# An antibody Fv against sll1783, edit by edit

The target was the ABM domain of the uncharacterized protein sll1783 from Synechocystis sp.

Target sequence: IVVAGNIKVKPDKKEEFIALSQTFIEPSRSEPGCISYSFYEDETEDNSFLFFEVWRNRAALDYHFQTPYFHEFVEKSPDLLAKPAEIKI

Starting Fv, with heavy (HC) and light (LC) chains each numbered sequentially: VH: EVQLVQSGAEVKKPGSSVKVSCKASGGTFIKSTFSWVRQAPGQGLEWMGAILIFYDYENYAQKFQGRVTITADESTSTAYMELSSLRSEDTAVYYCARFLFKKESRLYWGQGTLVTVSS VL: NFMLTQPHSVSESPGKTVTISCTRSSGSFEDDGAQWYQQRPGSAPTTVIYEGSKRPSGVPDRFSGSIDSSSNSASLTISGLKTEDEADYYCQSFDRSTNSFVFGGGTKLTVL

Predicted starting complex, target first:
């Protein structure tokens, strides 16, 4: 299962968003159901990011959504975004 | 203060569909998962499914897979549950329950919506 | 994938203490959490315990919850029973593999 999240952050919140995102990259990669987990910055458009994630199956993704670091991301990240995230699963 | 206000009671014929709304106030809507839970007369609580708003990601109980659709409208802060192909066994009170992503991770419940399925 | 088993009913006198049990058939309450809901007749459920032992704001401290890992059980204890505590009580846990709720069958508390 592929998850692609396109995110645009508020100009003054970029460093806070990067710091938040970095706290869960390695824990996510360590989950048994995680095939890959990547965080990219778009070099052609300022304050724009891509999460690109590959999960073994739906059960793996469901497990990920119950982790404490995922809960923290959902609690904090919306306040940092310039517009609603564009997420495809 | 977190409040959930559901749409009013409905009487439906077998084979039809019902769509129940759950308007949320308080907290940030996108920081939520909304569950739908039903209770038949004299019975316990039965989880039907949920939507994780931020990811637009839905989970359904196997019993309801194919008959239930859970959606949300961020612009109106409203979650919806639609149950199709109604049977008399679907007569129940339908509750929405909100999990708000914050340090206090408890459920908030709507007042319930009675759906009666009869000929 | 698991069941939560509660007694069908319990009763106790005003001012006394009651404990309602909830046993989980597989997995772990400690890992997946335990919640307790109170439902008075004709009303929506309300949360009285979450995360095993935490009380929401506004829930009296005579309500307490615990988890016993060795028996894989959760308990709701209500001390100083009042007639308004007469209600149905449901335990609930998560199935992390499906991101879903599992409810116990409910316990009717009678205060005599």
């Amino acid at each position: 299962i592929v998850v692609a999240g396109n995110i645009k952050v508020k100009p003054d919140k970029k460093e806070e968003f990067i710091a938040l995102s970095q706290t869960f990259i390695e824990p996510s990669r360590s989950e048994p159901g995680c095939i890959s987990y990547s965080f990219y910055e778009d070099e052609t458009e300022d304050n724009s990011f891509l999460f690109f994630e590959v999960w073994r199956n739906r059960a793996a993704l469901d497990y990920h959504f119950q982790t404490p670091y995922f809960h923290e991301f959902v609690e904090k990240s919306p306040d940092l975004l310039a517009k609603p995230a564009e997420i495809k699963i | 203060e977190v409040q959930l206000v559901q749409s009013g009671a409905e009487v439906k014929k077998p084979g039809s569909s019902v769509k129940v709304s759950c308007k949320a106030s308080g907290g940030t809507f996108i920081k939520s998962t909304f569950s739908w839970v039903r209770q038949a007369p004299g019975q316990g609580l039965e989880w039907m499914g949920a939507i994780l708003i931020f990811y637009d990601y839905e989970n359904y109980a196997q019993k309801f897979q194919g008959r239930v659709t859970i959606t949300a409208d961020e612009s109106t802060s409203t979650a919806y549950m639609e149950l199709s192909s109604l049977r008399s066994e679907d007569t129940a009170v339908y509750y929405c329950a909100r999990f708000l992503f914050k340090k206090e991770s408890r459920l908030y419940w709507g007042q319930g919506t009675l759906v009666t399925v009869s000929s | 994938n698991f069941m939560l088993t509660q007694p069908h009913s319990v009763s106790e006198s005003p001012g006394k203490t009651v404990t309602i049990s909830c046993t989980r058939s597989s997995g772990s309450f400690e890992d997946d959490g335990a919640q307790w809901y109170q439902q008075r007749p004709g009303s929506a459920p309300t949360t009285v315990i979450y995360e095993g032992s935490k009380r929401p704001s506004g829930v009296p401290d005579r309500f307490s919850g615990s988890i016993d890992s060795s028996s894989n059980s959760a308990s709701l204890t209500i001390s100083g029973l009042k007639t308004e505590d007469e209600a149905d009580y449901y335990c609930q846990s998560f199935d992390r593999s499906t991101n879903s709720f599992v409810f116990g069958g409910g316990t009717k508390l009678t205060v005599l």

All structures and changes in binding described here were predicted, and none was measured.

## Step 1: HC Phe54Leu + LC Ser97Asn + LC Thr98Ala

HC Phe54, in CDR-H2, lay against a hydrophobic patch formed by target Phe73, Val74, Pro78, Leu81, Ala85 and Ile87. In CDR-L3, LC Ser97 grazed target Ala59 and Asp62, and LC Thr98 grazed Asp62. Once the three edits were in the sequence, predicted affinity was essentially unchanged, and the starting Fv remained the template.

The leucine reached only Val74, the two LC positions stayed peripheral, and LC Arg96 gained packing on target Tyr63 and Gln66. The contacts did not clearly explain why giving up so much of the patch cost so little.

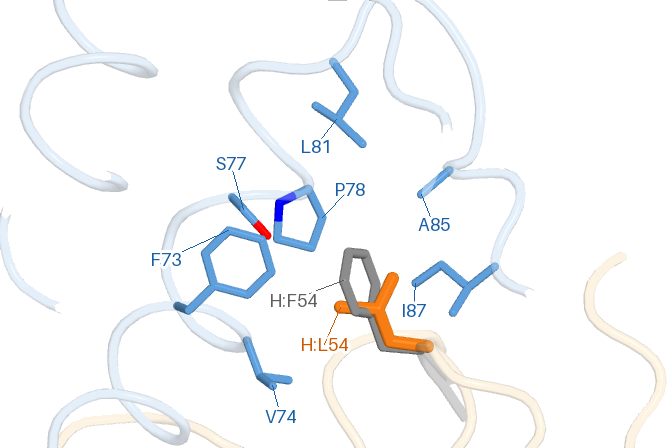
HC Phe54Leu, with the old side chain in gray, the new one in orange, and target Phe73, Val74, Pro78, Leu81 and their neighbors in blue. Here and below, any dashes link polar atoms that lie close in one sampled model; the discussion ignores those that don't recur across predictions.

## Step 2: HC Lys102Thr

HC Lys102, in CDR-H3, made only glancing contact with target Glu75. Grafting threonine onto the template slightly improved its modelled grip, and the edit was carried forward.

The threonine lightly brushed target His71 and Glu75. The lysine had formed no salt bridge, so there was probably little to lose by replacing it, but no firm new contact accounted for the gain.

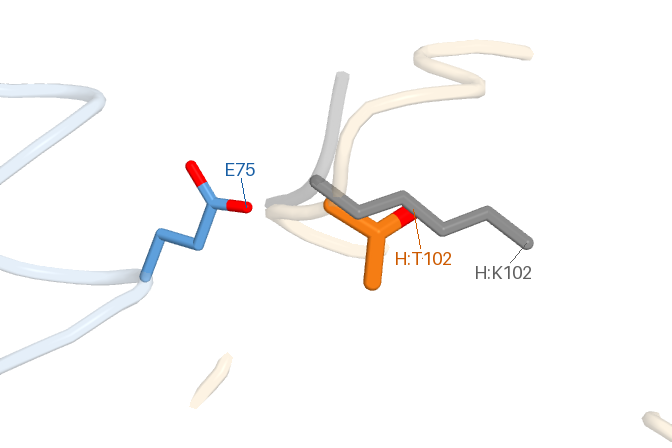
HC Lys102Thr beside target Glu75.

## Step 3: LC Asn99Gly

LC Asn99, in CDR-L3, rested against target Asp62 and Gln66 and hydrogen-bonded to the latter. With glycine in place, the target was predicted to be engaged better, and this variant became the template.

Glycine only skimmed Asp62, and HC Asn59 lost its hydrogen bond to target Arg58. Since contacts were removed, the benefit may have come from relieving crowding against the target helix or letting the loop adopt an easier backbone conformation.

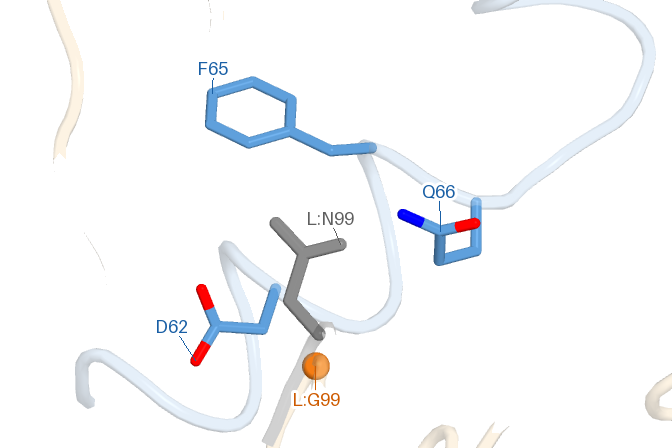
LC Asn99Gly with target Asp62, Phe65 and Gln66.

## Step 4: HC Phe99Tyr + HC Phe101Tyr + LC Gly33Asn

Both CDR-H3 phenylalanines leaned on target His71, and HC Phe101 also covered Val74 and Glu75. LC Gly33, in CDR-L1, had no persistent target contact. Once these edits were in, computed affinity was higher, and all three joined the template.

The tyrosines preserved the ring packing, and HC Tyr99 added a hydrogen bond to His71, while LC Asn33 made no steady contact either. Hydroxyl-bearing rings plausibly suited this partly polar surface, although the gain could not be assigned to any one edit.

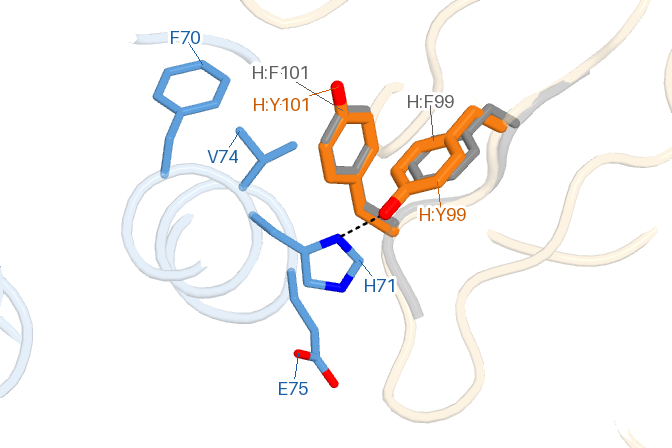
HC Phe99Tyr + HC Phe101Tyr with target Phe70, His71, Val74 and Glu75.

## Step 5: HC Phe54Ile + HC Tyr55His + HC Lys103Tyr

HC Phe54 occupied its hydrophobic patch, and neighboring HC Tyr55 sat on target Phe65, Phe70 and Ile87. In CDR-H3, the backbone of HC Lys103 hydrogen-bonded to target Glu75. Grafting the trio onto the template greatly loosened its predicted grip, and the edits were dropped.

The isoleucine held only Val74, the histidine kept the tyrosine's partners and added Ile89, and the backbone bond disappeared. HC Tyr57 and Tyr101 also lost some packing. A polar imidazole on a hydrophobic surface may have been costly, but the edits were not separated, and a similar retreat at HC 54 had been tolerated in step 1.

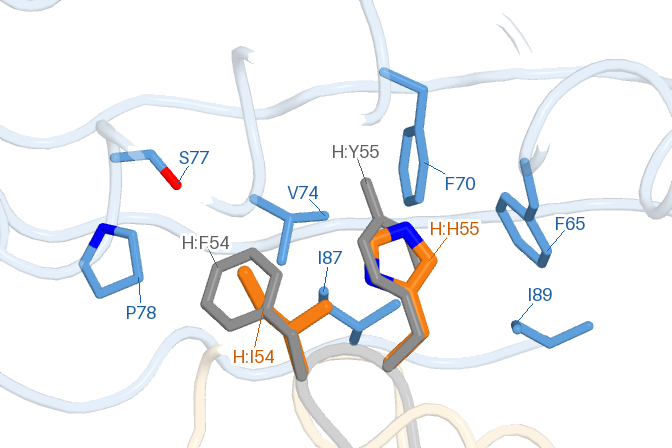
HC Phe54Ile + HC Tyr55His with target residues including Phe65, Phe70, Val74, Ile87 and Ile89.

## Step 6: LC Ser97Trp

LC Ser97 sat at the rim, just brushing target Ala59. With tryptophan in place, the modelled Fv engaged the target about as well as the template, which was retained.

The indole settled against target Tyr63, but LC Arg96 lost its own contact there and LC Phe94 came off Gln66. The large ring seemed to trade contacts with its neighbors for no net benefit.

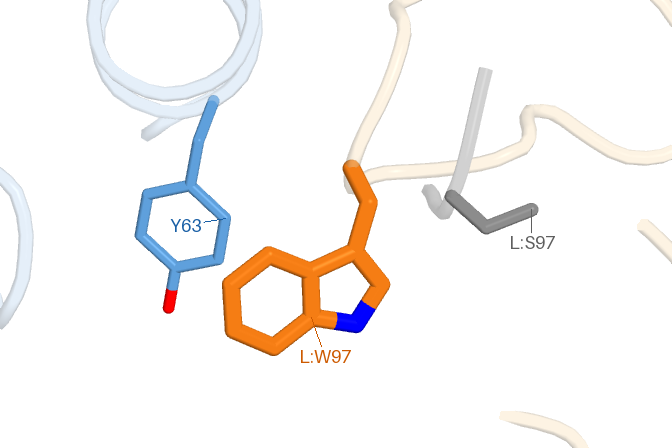
LC Ser97Trp near target Tyr63, with the old binder superposed on the new pose.

## Step 7: HC Tyr55Ile

The ring of HC Tyr55 contacted target Phe65, Phe70 and Ile87. Once isoleucine was in the sequence, expected affinity was lower, so the tyrosine stayed.

Isoleucine reached the same three residues, but HC Leu52 lost target Phe65, and LC Arg96 exchanged its Tyr63 packing for a hydrogen bond to the Gln66 backbone. The cost may have lain in how the new side chain disturbed the surrounding fit.

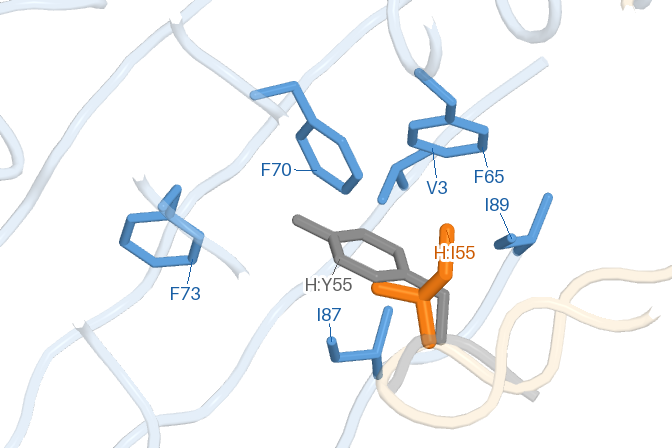
HC Tyr55Ile among target Val3, Phe65, Phe70, Phe73, Ile87 and Ile89.

## Step 8: HC Lys31His

HC Lys31, in CDR-H1, formed a salt bridge with target Asp79, hydrogen-bonded to the Glu75 backbone, and lay along Glu75 and Pro78. Putting histidine into the template weakened its computed grip severely, and the edit was discarded.

The complex could not be modelled with confidence, so the new contacts were unknown. Histidine is shorter and mostly uncharged at neutral pH, and it probably could not replace lysine at this acidic site.

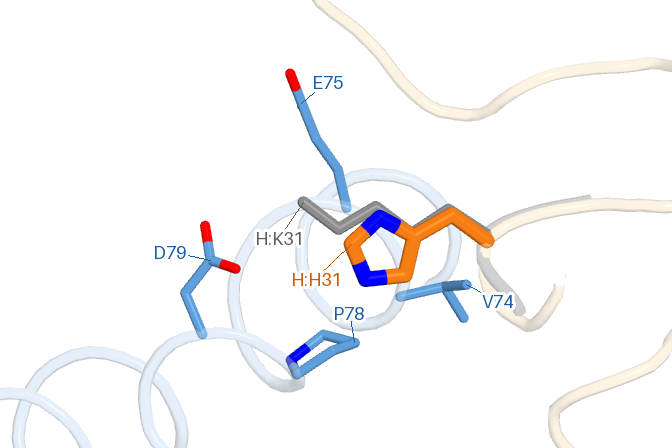
HC Lys31His with target Val74, Glu75, Pro78 and Asp79.

## Step 9: LC Phe94Tyr

LC Phe94, in CDR-L3, pressed against target Asp62, Tyr63 and Gln66. With tyrosine there, predicted engagement roughly matched that of the template, which kept its phenylalanine.

The tyrosine only grazed Gln66, while LC Arg96 shifted from Tyr63 to Gln66, perhaps compensating. HC Phe54 also lost target Pro78, and HC Lys103 its bond to Glu75, without evident penalty.

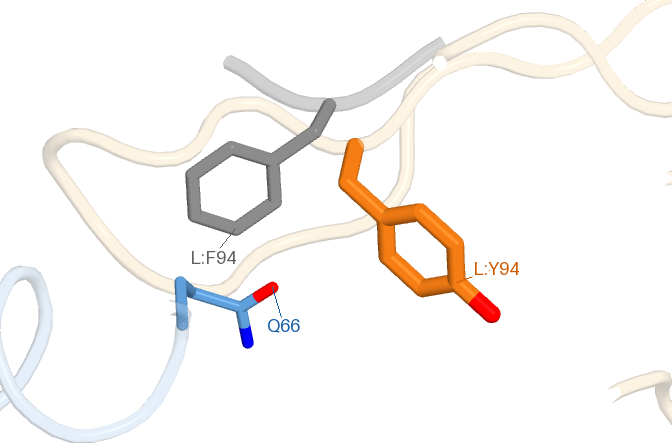
LC Phe94Tyr beside target Gln66, with the old binder overlaid on the new pose.

## Step 10: HC Thr102Lys + LC Asp32Lys + LC Gly99Ala

In this template, the backbone of HC Thr102 hydrogen-bonded to target His71. LC Asp32, in CDR-L1, lightly touched target Tyr63, as LC Gly99 did Ala59 and Asp62. Once the edits were made, predicted affinity fell, and none was kept.

The backbone bond was lost, LC Lys32 found no stable partner, and LC Ala99 packed against Asp62 while HC Tyr57 lost its packing there. The result fitted steps 2 and 3, since lysine returned at HC 102 and a side chain at LC 99, though the charge reversal at LC 32 could also have contributed.

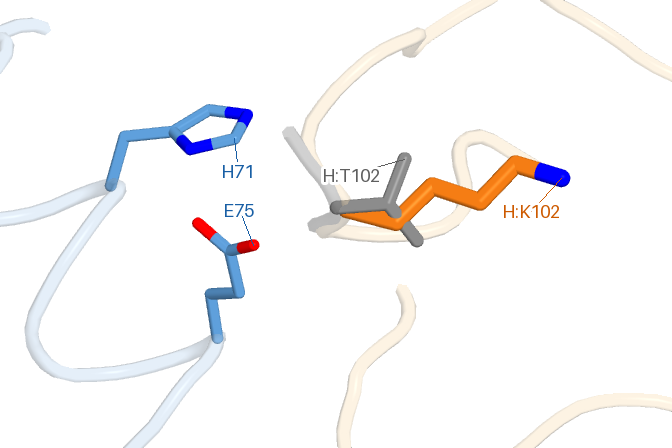
HC Thr102Lys with target His71 and Glu75.

## Step 11: HC Tyr99Phe + HC Tyr101Phe + HC Ser105Pro

HC Tyr99 packed against and hydrogen-bonded to target His71, HC Tyr101 spanned His71, Val74 and Glu75, and HC Ser105, also in CDR-H3, skimmed His71. Grafting these edits onto the template loosened its modelled hold, and they were set aside.

Both phenylalanines kept the packing and the proline leaned on His71, but the hydrogen bond from HC 99 was gone. HC Lys103 lost its bond to Glu75 and came near the like-charged target Lys76. Together with step 4, this suggested that one or both hydroxyls mattered, although proline may itself have distorted the loop.

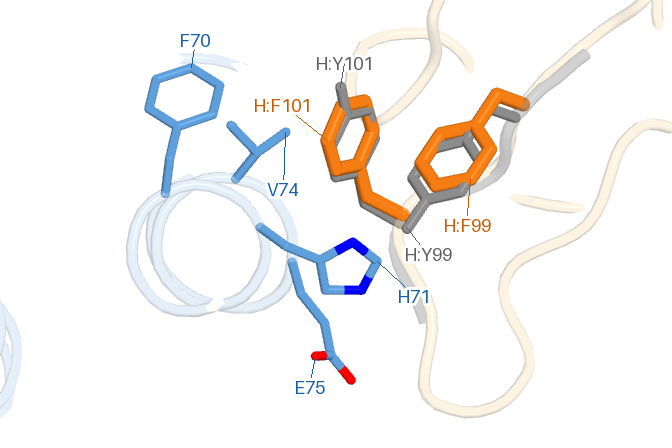
HC Tyr99Phe + HC Tyr101Phe with target Phe70, His71, Val74 and Glu75.

## Step 12: HC Tyr55Val

This edit again replaced the ring lying on target Phe65, Phe70 and Ile87. With valine in place, the target was predicted to be held about as well as before, and the template was left alone.

Valine kept all three contacts, although HC Phe54 lost target Leu81 and Ala85. An aromatic ring was therefore apparently dispensable at HC 55. Unlike in step 7, HC Leu52 stayed on Phe65, which might explain why valine fared better than isoleucine.

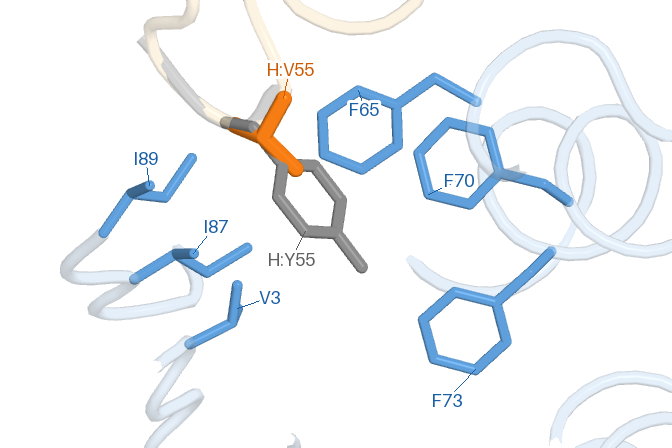
HC Tyr55Val among target Val3, Phe65, Phe70, Phe73, Ile87 and Ile89.

## Step 13: HC Tyr101Phe + HC Thr102Gly + LC Ser100Ala

HC Tyr101 covered target His71, Val74 and Glu75, and the HC Thr102 backbone bonded to His71. LC Ser100, in CDR-L3, made no lasting target contact. Once all three edits were in, computed affinity was lower, and the template stood.

The phenylalanine retained the ring contacts, the glycine only brushed Glu75, and the alanine gained no partner. The backbone bonds from HC 102 and 103 were lost, as was the packing of HC Tyr99 on His71. The edits together may have left CDR-H3 less well seated.

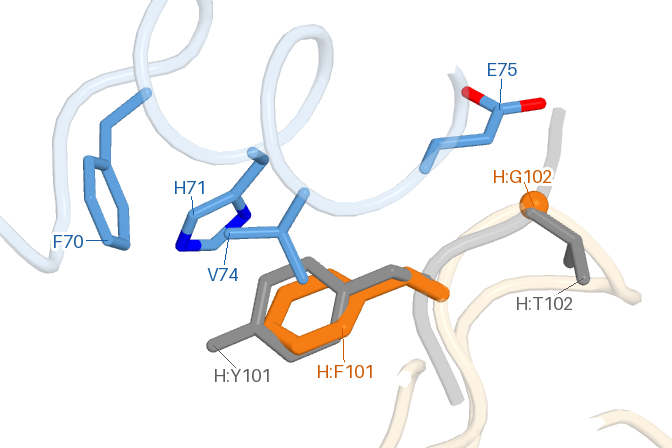
HC Tyr101Phe + HC Thr102Gly with target Phe70, His71, Val74 and Glu75.

## Step 14: HC Thr102Gly

Here HC Thr102, with its backbone bond to target His71, was changed alone. Grafting glycine onto the template left its predicted grip about the same, and threonine was retained.

The glycine grazed Glu75 and both backbone bonds again disappeared, while LC Arg96 gained packing and a hydrogen bond at target Gln66. Those CDR-H3 bonds thus seemed replaceable. This pointed toward HC Tyr101Phe as the liability in step 13, without excluding LC Ser100Ala or a combined effect.

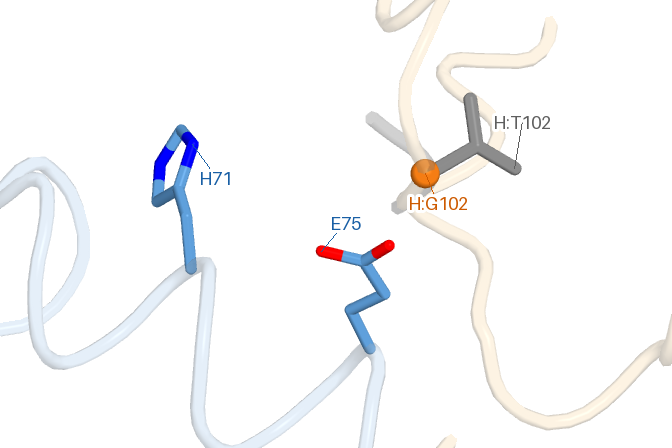
HC Thr102Gly beside target His71 and Glu75.

## Step 15: HC Tyr101Arg

HC Tyr101 lay across the target helix at His71, Val74 and Glu75. With arginine in place, modelled engagement was worse than with the template, and the edit was not adopted.

Arginine made a salt bridge with Glu75, packed against Glu72 and Glu75, and hydrogen-bonded to the target Pro68 backbone. However, it left His71 and Val74, and HC Phe54 and Tyr57 each lost some packing. The new polar contacts, which must compete with water, probably could not repay the loss of the ring.

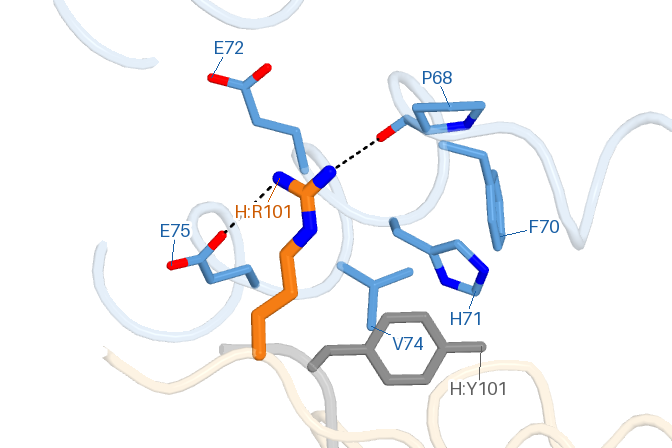
HC Tyr101Arg with target Pro68, Phe70, His71, Glu72, Val74 and Glu75.

## The final template and what the target favored

The best design was the template from step 4, predicted to bind far better than the starting Fv. It carried HC Phe99Tyr + HC Phe101Tyr + HC Lys102Thr + LC Gly33Asn + LC Asn99Gly, and its interface was modelled with confidence.

Final sequence: VH: EVQLVQSGAEVKKPGSSVKVSCKASGGTFIKSTFSWVRQAPGQGLEWMGAILIFYDYENYAQKFQGRVTITADESTSTAYMELSSLRSEDTAVYYCARYLYTKESRLYWGQGTLVTVSS VL: NFMLTQPHSVSESPGKTVTISCTRSSGSFEDDNAQWYQQRPGSAPTTVIYEGSKRPSGVPDRFSGSIDSSSNSASLTISGLKTEDEADYYCQSFDRSTGSFVFGGGTKLTVL

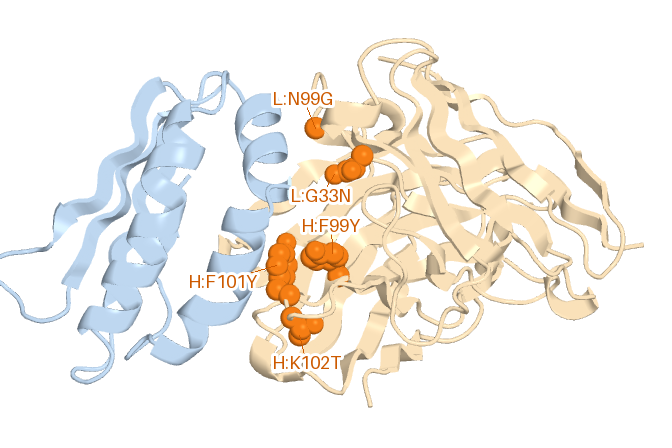
The whole final complex, with the target in pale blue, the binder in pale orange, and side chains that differ from the start as orange spheres.

The heavy chain carried most of this largely helical site. HC Leu52, Phe54 and Tyr55 covered the hydrophobic surface around target Phe65, Phe70, Val74 and Ile87, while HC Tyr57, never edited, added packing and hydrogen bonds at Arg58 and Asp62. Shape seemed to matter more than aromaticity at HC 54 and 55: leucine was tolerated at the first and valine at the second, whereas isoleucine at HC 55 was disfavored.

The predictions favored a long, positively charged lysine at HC 31 facing target Asp79, and tyrosines at HC 99 and 101 around His71. They also favored threonine or glycine at HC 102, and glycine at LC 99 next to target Asp62. Larger side chains at LC 94 and 97 brought no predicted benefit. The changes to avoid, by these predictions, were histidine at HC 31, arginine at HC 101 despite its salt bridge, and the combination HC Phe54Ile + HC Tyr55His + HC Lys103Tyr.